Interviewer: The target is a bacterial RelE/ParE family toxin from a type II toxin-antitoxin system: TGQKVFPKSLEDEVAVEINRLQYGLSPLRKTKAMNGLGQGVIEWVKNGKPAYRMVYVVGKKAVYVLHAFSKTSDGTPKSEEDTIKLRYKMLPKDF

The starting design is a 65-residue minibinder: GKERFKVVVLIINSMSLRDQKRELIFIADMIKLAFAKDPRVRLLSQINTKTKNGLKAELTFEIDE

The predicted pose of the binder on its target:
């Protein structure tokens, strides 16, 4: 479909999580370290049908969101992982 | 007191420019809508940049703690 809309409850949670991250605190929901995609890459997980994923790196000056997507199956598809790897290379050297 | 923080969205130029712009808007809007409901937070600026490697959106927020 051509429409991508996150539910309102996800928006509220993402705001809380980003605020915590910028203060150096741990997220409230489960995360998964994805260092194979780039050092410091973390995947935030909200399980459900569909599940929601937000992939980020915490830098010195910013939270860098590399990807956000929904999914209806287990795992992270290779295409999503390839996207994250490519965007990680866009980070400034001293992030 | 008031503090500033940034969220940066990065989109690689591995797709058409139109699709890159759509994805940038999608992710940036999610973040802006997420904070729109917090009365302590306001968006100070959004700077969108086209780079040789893709698109970037830099969102600067102010939070009044």
């Amino acid at each position: 479909t051509g429409q991508k809309v996150f539910p309102k409850s996800l928006e509220d949670e993402v705001a809380v999580e980003i605020n915590r991250l910028q203060y150096g605190l741990s997220p409230l929901r489960k995360t998964k370290a994805m260092n194979g995609l780039g050092q410091g890459v973390i995947e935030w997980v909200k399980n459900g049908k569909p599940a929601y994923r937000m992939v980020y790196v915490v830098g010195k000056k910013a939270v860098y969101v590399l990807h956000a997507f929904s999914k209806t199956s287990d795992g992270t598809p290779k295409s999503e992982e390839d996207t994250i790897k490519l965007r990680y290379k866009m980070l400034p050297k001293d992030f | 007191g008031k503090e500033r923080f940034k969220v940066v969205v990065l989109i690689i130029n591995s797709m058409s420019l139109r699709d890159q712009k759509r994805e940038l808007i999608f992710i940036a809007d999610m973040i802006k809508l997420a904070f729109a409901k917090d009365p302590r937070v306001r968006l100070l600026s959004q700077i969108n940049t086209k780079t040789k490697n893709g698109l970037k959106a830099e969102l600067t927020f102010e939070i009044d703690e």

Where do they meet?

Designer: The binder's first strand pairs with the target strand carrying Val63 and Val65, and reaches the target helix bearing Leu86, Arg87 and Met90. The binder's first helix lies across target Phe6 and the helical stretch from Glu11 to Ile18. All structures and outcomes here are computed, with no experimental measurement behind them.

Interviewer: Binder Ala34, in that first helix, rests against target Glu11 and Ala15. What happens to affinity with Ala34Leu?

Designer: Predicted affinity falls, and the starting design stays as the baseline. The candidate has no reliable bound arrangement, so its contacts are unknown. Leucine may be too large for a spot where two helices come close.

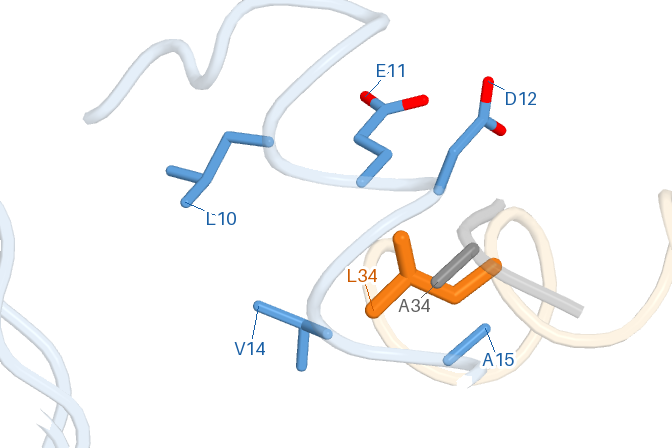
Ala34Leu near target Glu11, Val14 and Ala15, with the old side chain gray, the new one orange and target residues blue. Only one of the repeated predictions is pictured each time, with dashes for its possible hydrogen bonds; only those that persist from model to model count as bonds in the text.

Interviewer: Binder Val9, on the first strand, only grazes target Val65. Does Val9Lys reduce affinity?

Designer: Yes, predicted affinity decreases, so valine stays. Again the binder cannot be placed with confidence. A charge may be unwelcome beside the hydrophobic side chains of the paired strands.

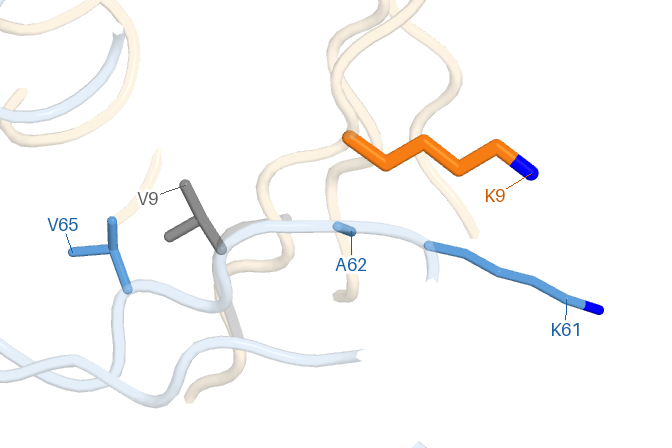
Val9Lys, laid onto the earlier design's pose, near target Lys61, Ala62 and Val65.

Interviewer: Further along, binder Ile12 sits against target Leu86, Arg87 and Met90. Does Ile12Ala loosen the hold?

Designer: No, the modelled hold becomes far firmer, and this is the new baseline. Alanine still meets Leu86 and Arg87. Binder Leu10 loses a backbone hydrogen bond to target Arg87 but gains contact with target Leu66. Removing branched bulk probably lets the strand settle better.

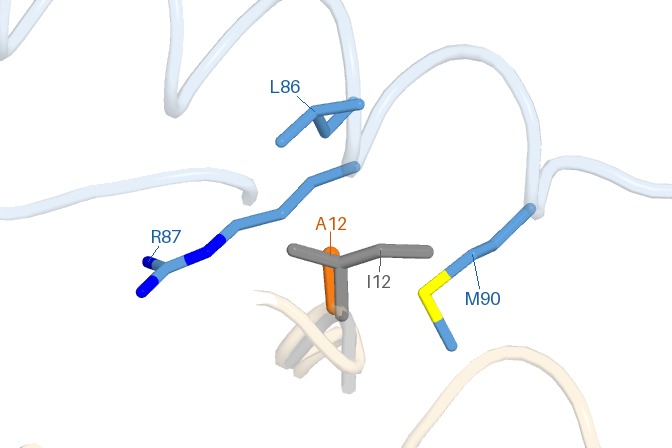
Ile12Ala beside target Leu86, Arg87 and Met90.

Interviewer: With binder Val9 brushing target Val65, and Ala12 against target Leu86 and Arg87, what does Val9Ile + Ala12Asp do?

Designer: Predicted affinity holds steady, and neither change is kept. Ile9 remains peripheral. Binder Asp12 keeps both neighbours and forms a salt bridge with Arg87, while binder Leu10 loses target Leu66. The gain and loss may cancel.

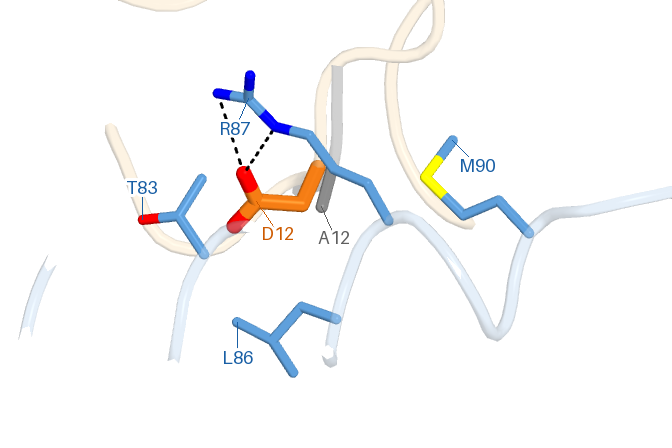
Ala12Asp near target Thr83, Leu86, Arg87 and Met90.

Interviewer: Binder Leu55, on the third strand, scarcely reaches target Met90. Does Leu55Phe reduce affinity?

Designer: No, computed affinity seems steady, and the baseline stands. The ring hardly reaches Met90 either, so its extra surface probably goes unused.

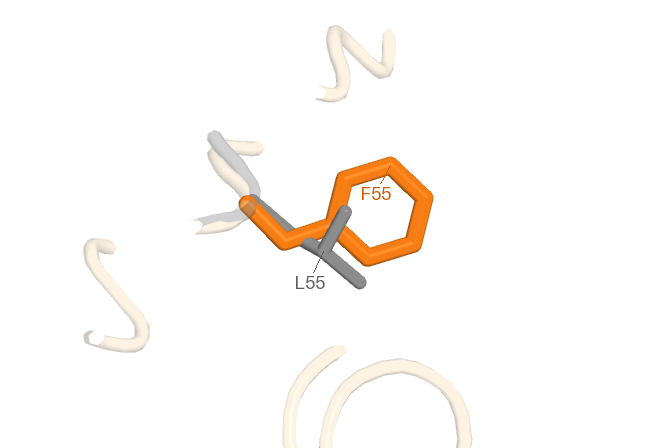
Leu55Phe, with no target residue close enough to be drawn.

Interviewer: On the same strand, binder Ile63 skims target Asn19 and Tyr23. Does Ile63Lys weaken the hold?

Designer: No, the predicted hold is unaffected, so isoleucine stays. Lysine hydrogen-bonds to Asn19, but binder Glu65 loses a hydrogen bond to Tyr23, perhaps an even trade.

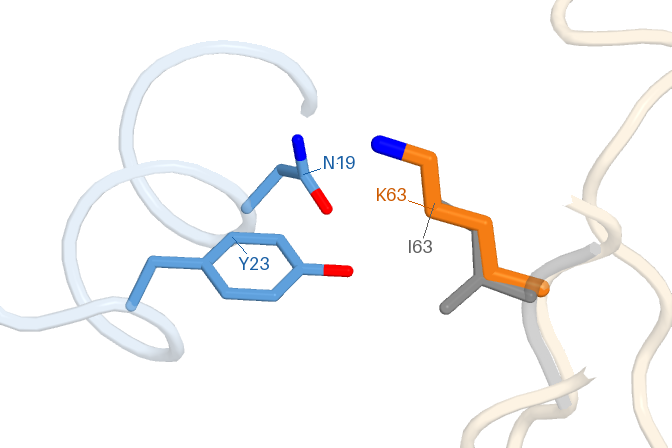
Ile63Lys beside target Asn19 and Tyr23.

Interviewer: Binder Phe26, in the helix, leans on target Lys4 and Phe6, while binder Val9 grazes target Val65. What follows from Val9Ile + Phe26Gln?

Designer: Expected affinity stays about level, and the baseline is unchanged. Ile9 adds no real contact, and Gln26 only brushes target Gly2, Gln3 and Val5. The ring's packing seems dispensable.

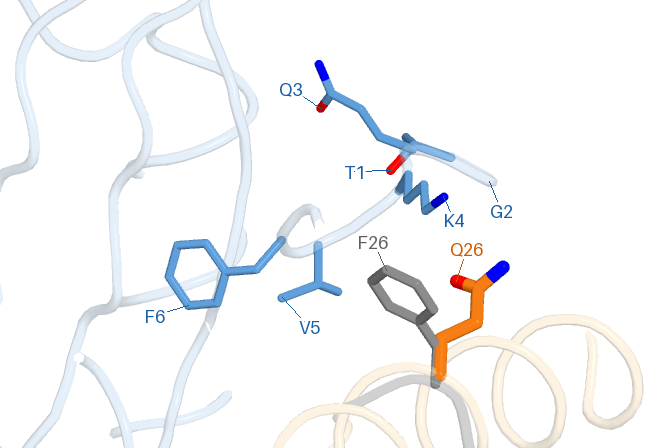
Phe26Gln beside the target stretch from Thr1 to Phe6.

Interviewer: Does Phe26Gln alone, removing that ring from target Lys4 and Phe6, reduce affinity?

Designer: No, predicted affinity seems steady, and the change is not kept. Glutamine makes only glancing contact with target Gln3, Val5 and Phe6. This suggests that Val9Ile is also close to neutral in the previous candidate.

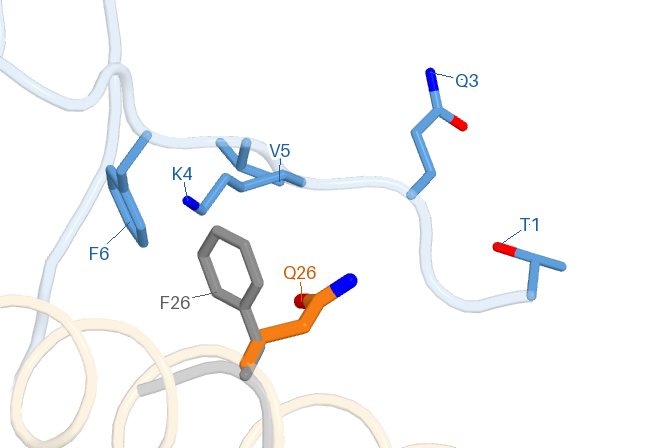
Phe26Gln near target Gln3, Lys4, Val5 and Phe6.

Interviewer: Glu23, in the binder's helix, forms a salt bridge with target Arg87. Does Glu23Leu loosen the hold?

Designer: Yes, the modelled hold is greatly reduced, so glutamate stays. Leucine hardly meets Arg87 and cannot balance its positive charge. That charge pair is probably an anchor of the interface.

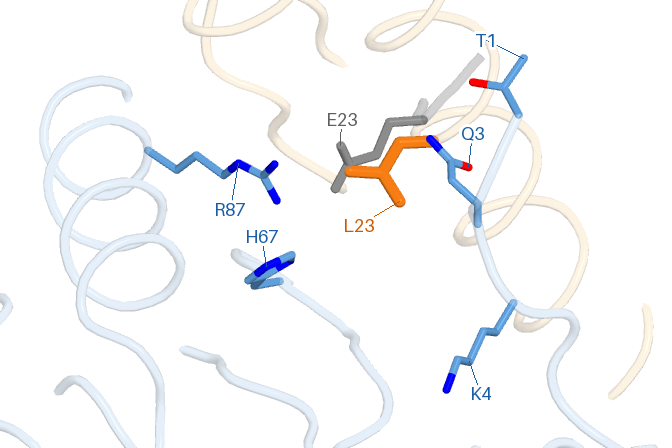
Glu23Leu near target Lys4, His67 and Arg87.

Interviewer: Back at binder Phe26, against target Lys4 and Phe6, what happens with Phe26Glu?

Designer: Computed affinity holds steady, leaving the baseline in place. Glutamate lies against Lys4 without forming a salt bridge, and the Phe6 contact goes. The position appears to accept quite different chemistries.

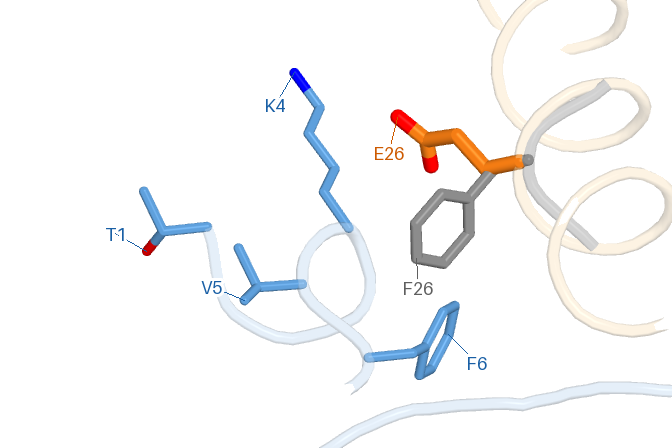
Phe26Glu near target Lys4, Val5 and Phe6.

Interviewer: Leu33, in the binder's helix, rests on target Glu11. Does Leu33Met reduce affinity?

Designer: No, predicted affinity is much the same, and leucine stays. Methionine also rests on Glu11, and one nonpolar chain presumably offers that acid no more than another.

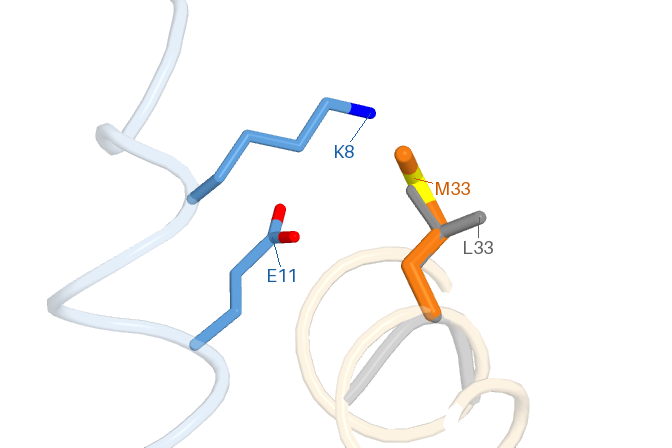
Leu33Met beside target Lys8 and Glu11.

Interviewer: In the baseline, binder Glu3 on the first strand only just reaches target Tyr23. Does Glu3Arg weaken the hold?

Designer: No, the predicted hold becomes firmer, and this candidate becomes the baseline. Arginine lies against Tyr23 and hydrogen-bonds to both the side chain and backbone of target Gln22. Its reach and hydrogen-bond donors probably suit this site, since glutamate cannot donate to a carbonyl.

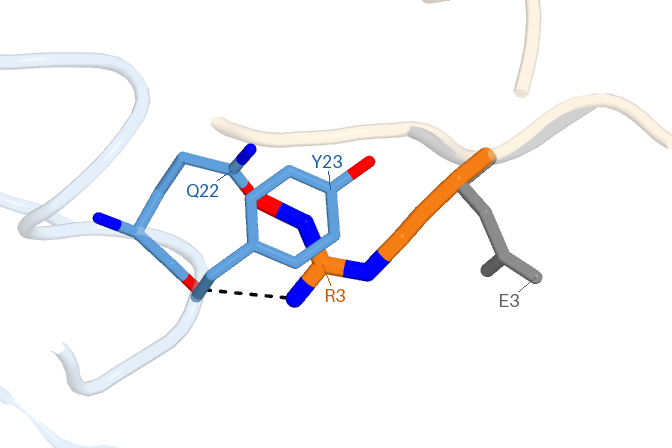
Glu3Arg beside target Gln22 and Tyr23.

Interviewer: Binder Ile11, on the first strand, contacts target Arg87, and binder Ser14, in a loop, grazes target Leu86. What does Ile11Trp + Ser14Met do to affinity?

Designer: Predicted affinity falls, and both are dropped. Tryptophan keeps the Arg87 contact, methionine settles on Leu86, and binder Leu10 regains its backbone hydrogen bond to Arg87. These contacts do not explain the decline, and neither change can be singled out.

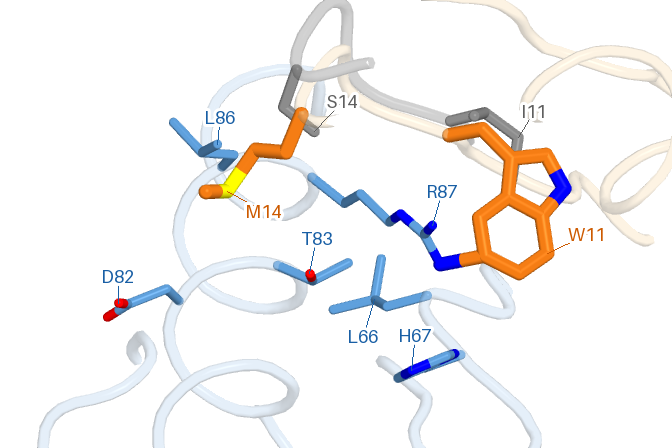
Ile11Trp + Ser14Met near target Leu66, His67, Leu86 and Arg87.

Interviewer: Val7, on the binder's first strand, skims target Ile18, Val63 and Val65. Phe35, in its helix, covers target Ala15 and Ile18. Does Val7Leu + Phe35Val reduce affinity?

Designer: Yes, computed affinity decreases, so the baseline stands. Leu7 meets Val65 and binder Ala34 gains target Val14, but Val35 retains only Ile18. Hydrogen bonds from binder Arg3 to the target Gln22 side chain and from binder Glu65 to target Tyr23 also disappear. Losing the ring may matter, though either change could be responsible.

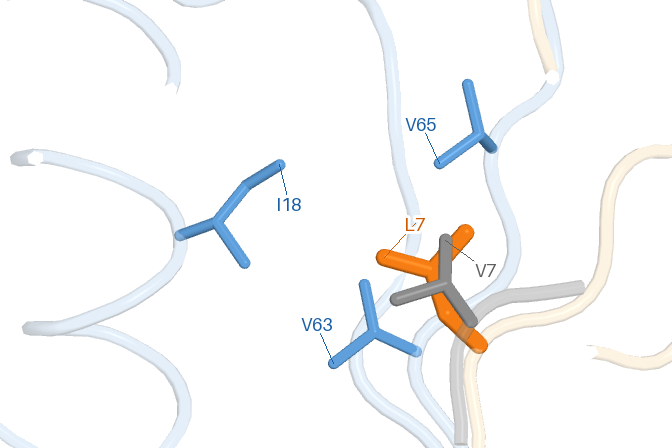
Val7Leu among target Ile18, Val63 and Val65.

Interviewer: Binder Phe26 still leans on target Lys4 and Phe6, while binder Leu33 now only brushes target Glu11. Does Phe26Gly + Leu33Ser loosen the hold?

Designer: No, the modelled hold becomes firmer, and both enter the baseline. Gly26 lightly touches target Gly2, Gln3 and Val5, Ser33 hydrogen-bonds to Glu11, and binder Ala34 gains target Val14. Smaller side chains may let the helix sit closer, but the credit belongs to the pair.

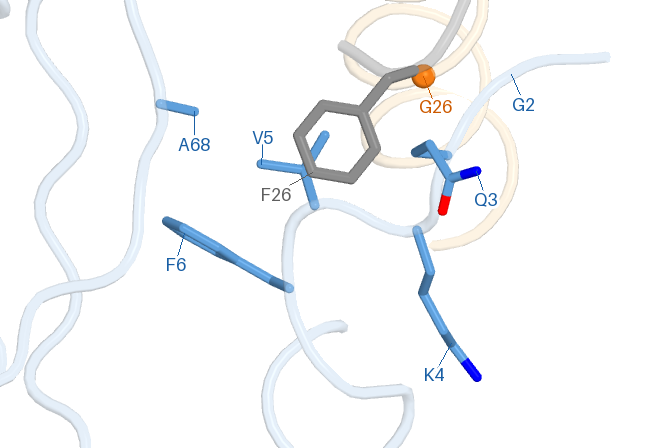
Phe26Gly near target Gly2 through Phe6 and Ala68.

Interviewer: Binder Arg3 has two hydrogen bonds to target Gln22 and rests on it and Tyr23. Binder Ile63 grazes those two and target Asn19. What happens with Arg3His + Ile63Lys?

Designer: Predicted affinity holds steady, and neither is adopted. Histidine keeps one hydrogen bond to Gln22, and both new side chains contact Tyr23. In this pairing, histidine seems to do much of arginine's job.

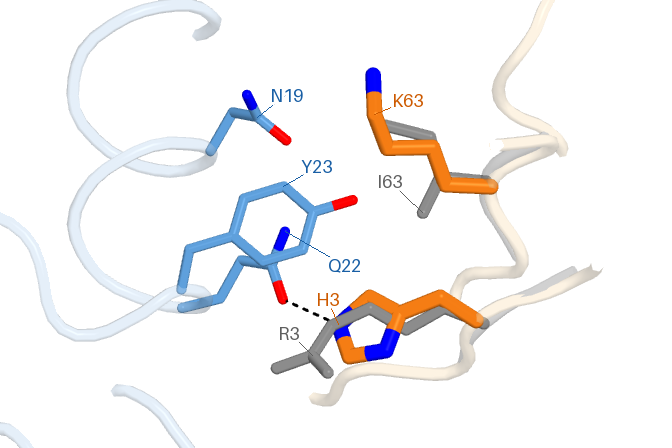
Arg3His + Ile63Lys beside target Asn19, Gln22 and Tyr23.

Interviewer: Ile31, in the binder's helix, sits on target Ile18, and binder Leu55 scarcely reaches target Met90. Does Ile31Val + Leu55Glu reduce affinity?

Designer: No, expected affinity seems steady, and the baseline remains. Valine still meets Ile18, and Glu55 stays peripheral. Binder Glu23 gains a hydrogen bond to target His67 while binder Ser33 loses its bond to target Glu11, so that bond may be replaceable.

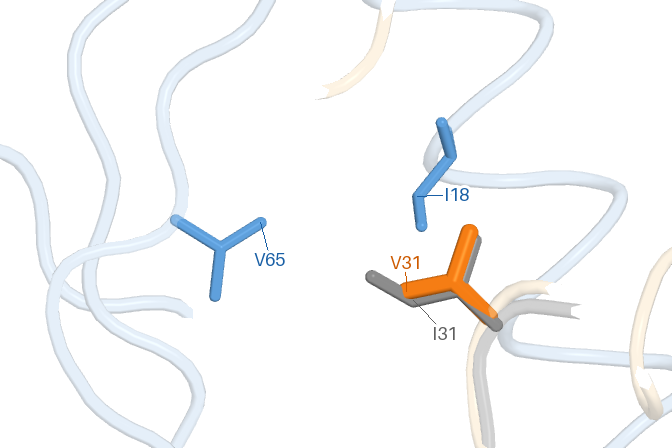
Ile31Val near target Ile18 and Val65.

Interviewer: Binder Val7 has only light contact with target Ile18, Val63 and Val65. Does Val7Pro weaken the hold?

Designer: Yes, the predicted hold is far weaker, and valine stays. Proline contacts Ile18, but binder Arg3 loses its packing and both hydrogen bonds with target Gln22. Proline restricts the backbone and lacks an amide hydrogen, so it probably distorts the pairing strand.

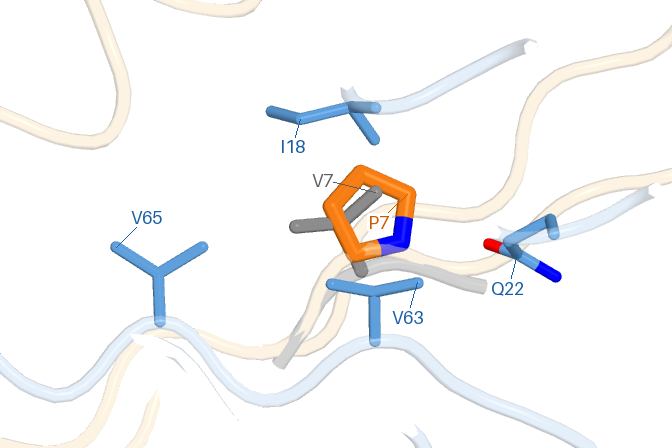
Val7Pro near target Ile18, Gln22, Val63 and Val65.

Interviewer: Binder Ile63 skims target Asn19, Gln22 and Tyr23. What does Ile63Met do to affinity?

Designer: Computed affinity holds steady, and the change is not kept. Methionine settles against Asn19 and Tyr23, while binder Glu65 loses its packing on Tyr23. One contact may simply replace another.

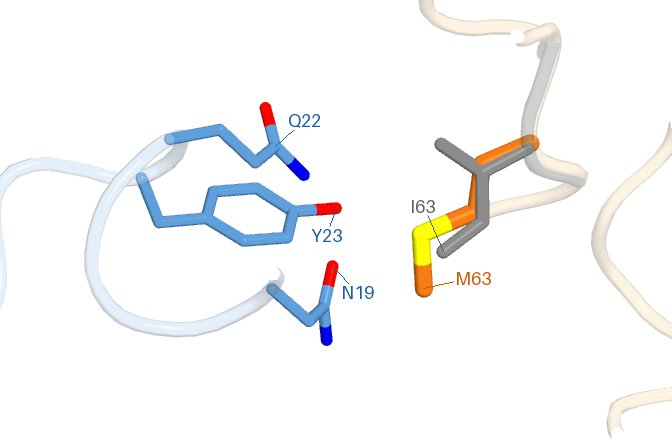
Ile63Met beside target Asn19, Gln22 and Tyr23.

Interviewer: Which candidate ranks highest overall?

Designer: The one carrying Glu3Arg + Ile12Ala + Phe26Gly + Leu33Ser. It has a confidently modelled interface and is predicted to bind far better than the start: GKRRFKVVVLIANSMSLRDQKRELIGIADMIKSAFAKDPRVRLLSQINTKTKNGLKAELTFEIDE

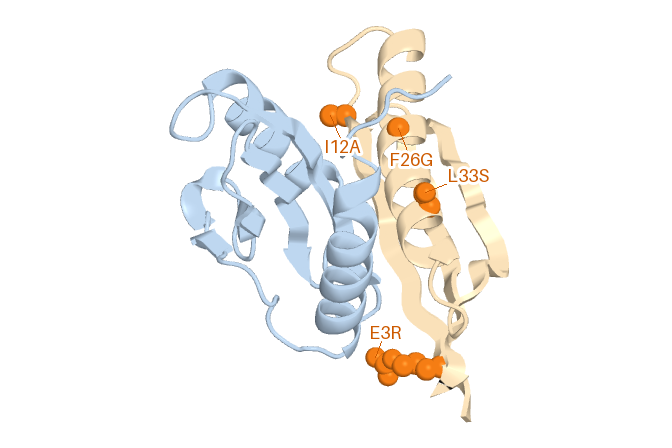
The whole final complex, with the target pale blue, the binder pale orange and side chains that differ from the start as orange spheres.

Interviewer: What does this target want from a binder?

Designer: The predictions favor an undistorted first strand, with binder Lys6, Val8 and Leu10 pairing through their backbones with target Val63 and Val65. Around target Arg87, they favor glutamate at binder position 23 and a compact residue at 12. At target Gln22 and Tyr23, they favor a hydrogen-bond donor such as arginine at binder position 3.

Along the binder's helix, nonpolar Met30, Ile31, Ala34 and Phe35 cover target Phe6, Val14, Ala15 and Ile18, and small residues at binder positions 26 and 33 are favored together. Binder positions 55 and 63 appear tolerant.

The predictions argue against proline at binder position 7, lysine at 9, and leucine at 23 or 34, as well as the pairs Ile11Trp + Ser14Met and Val7Leu + Phe35Val.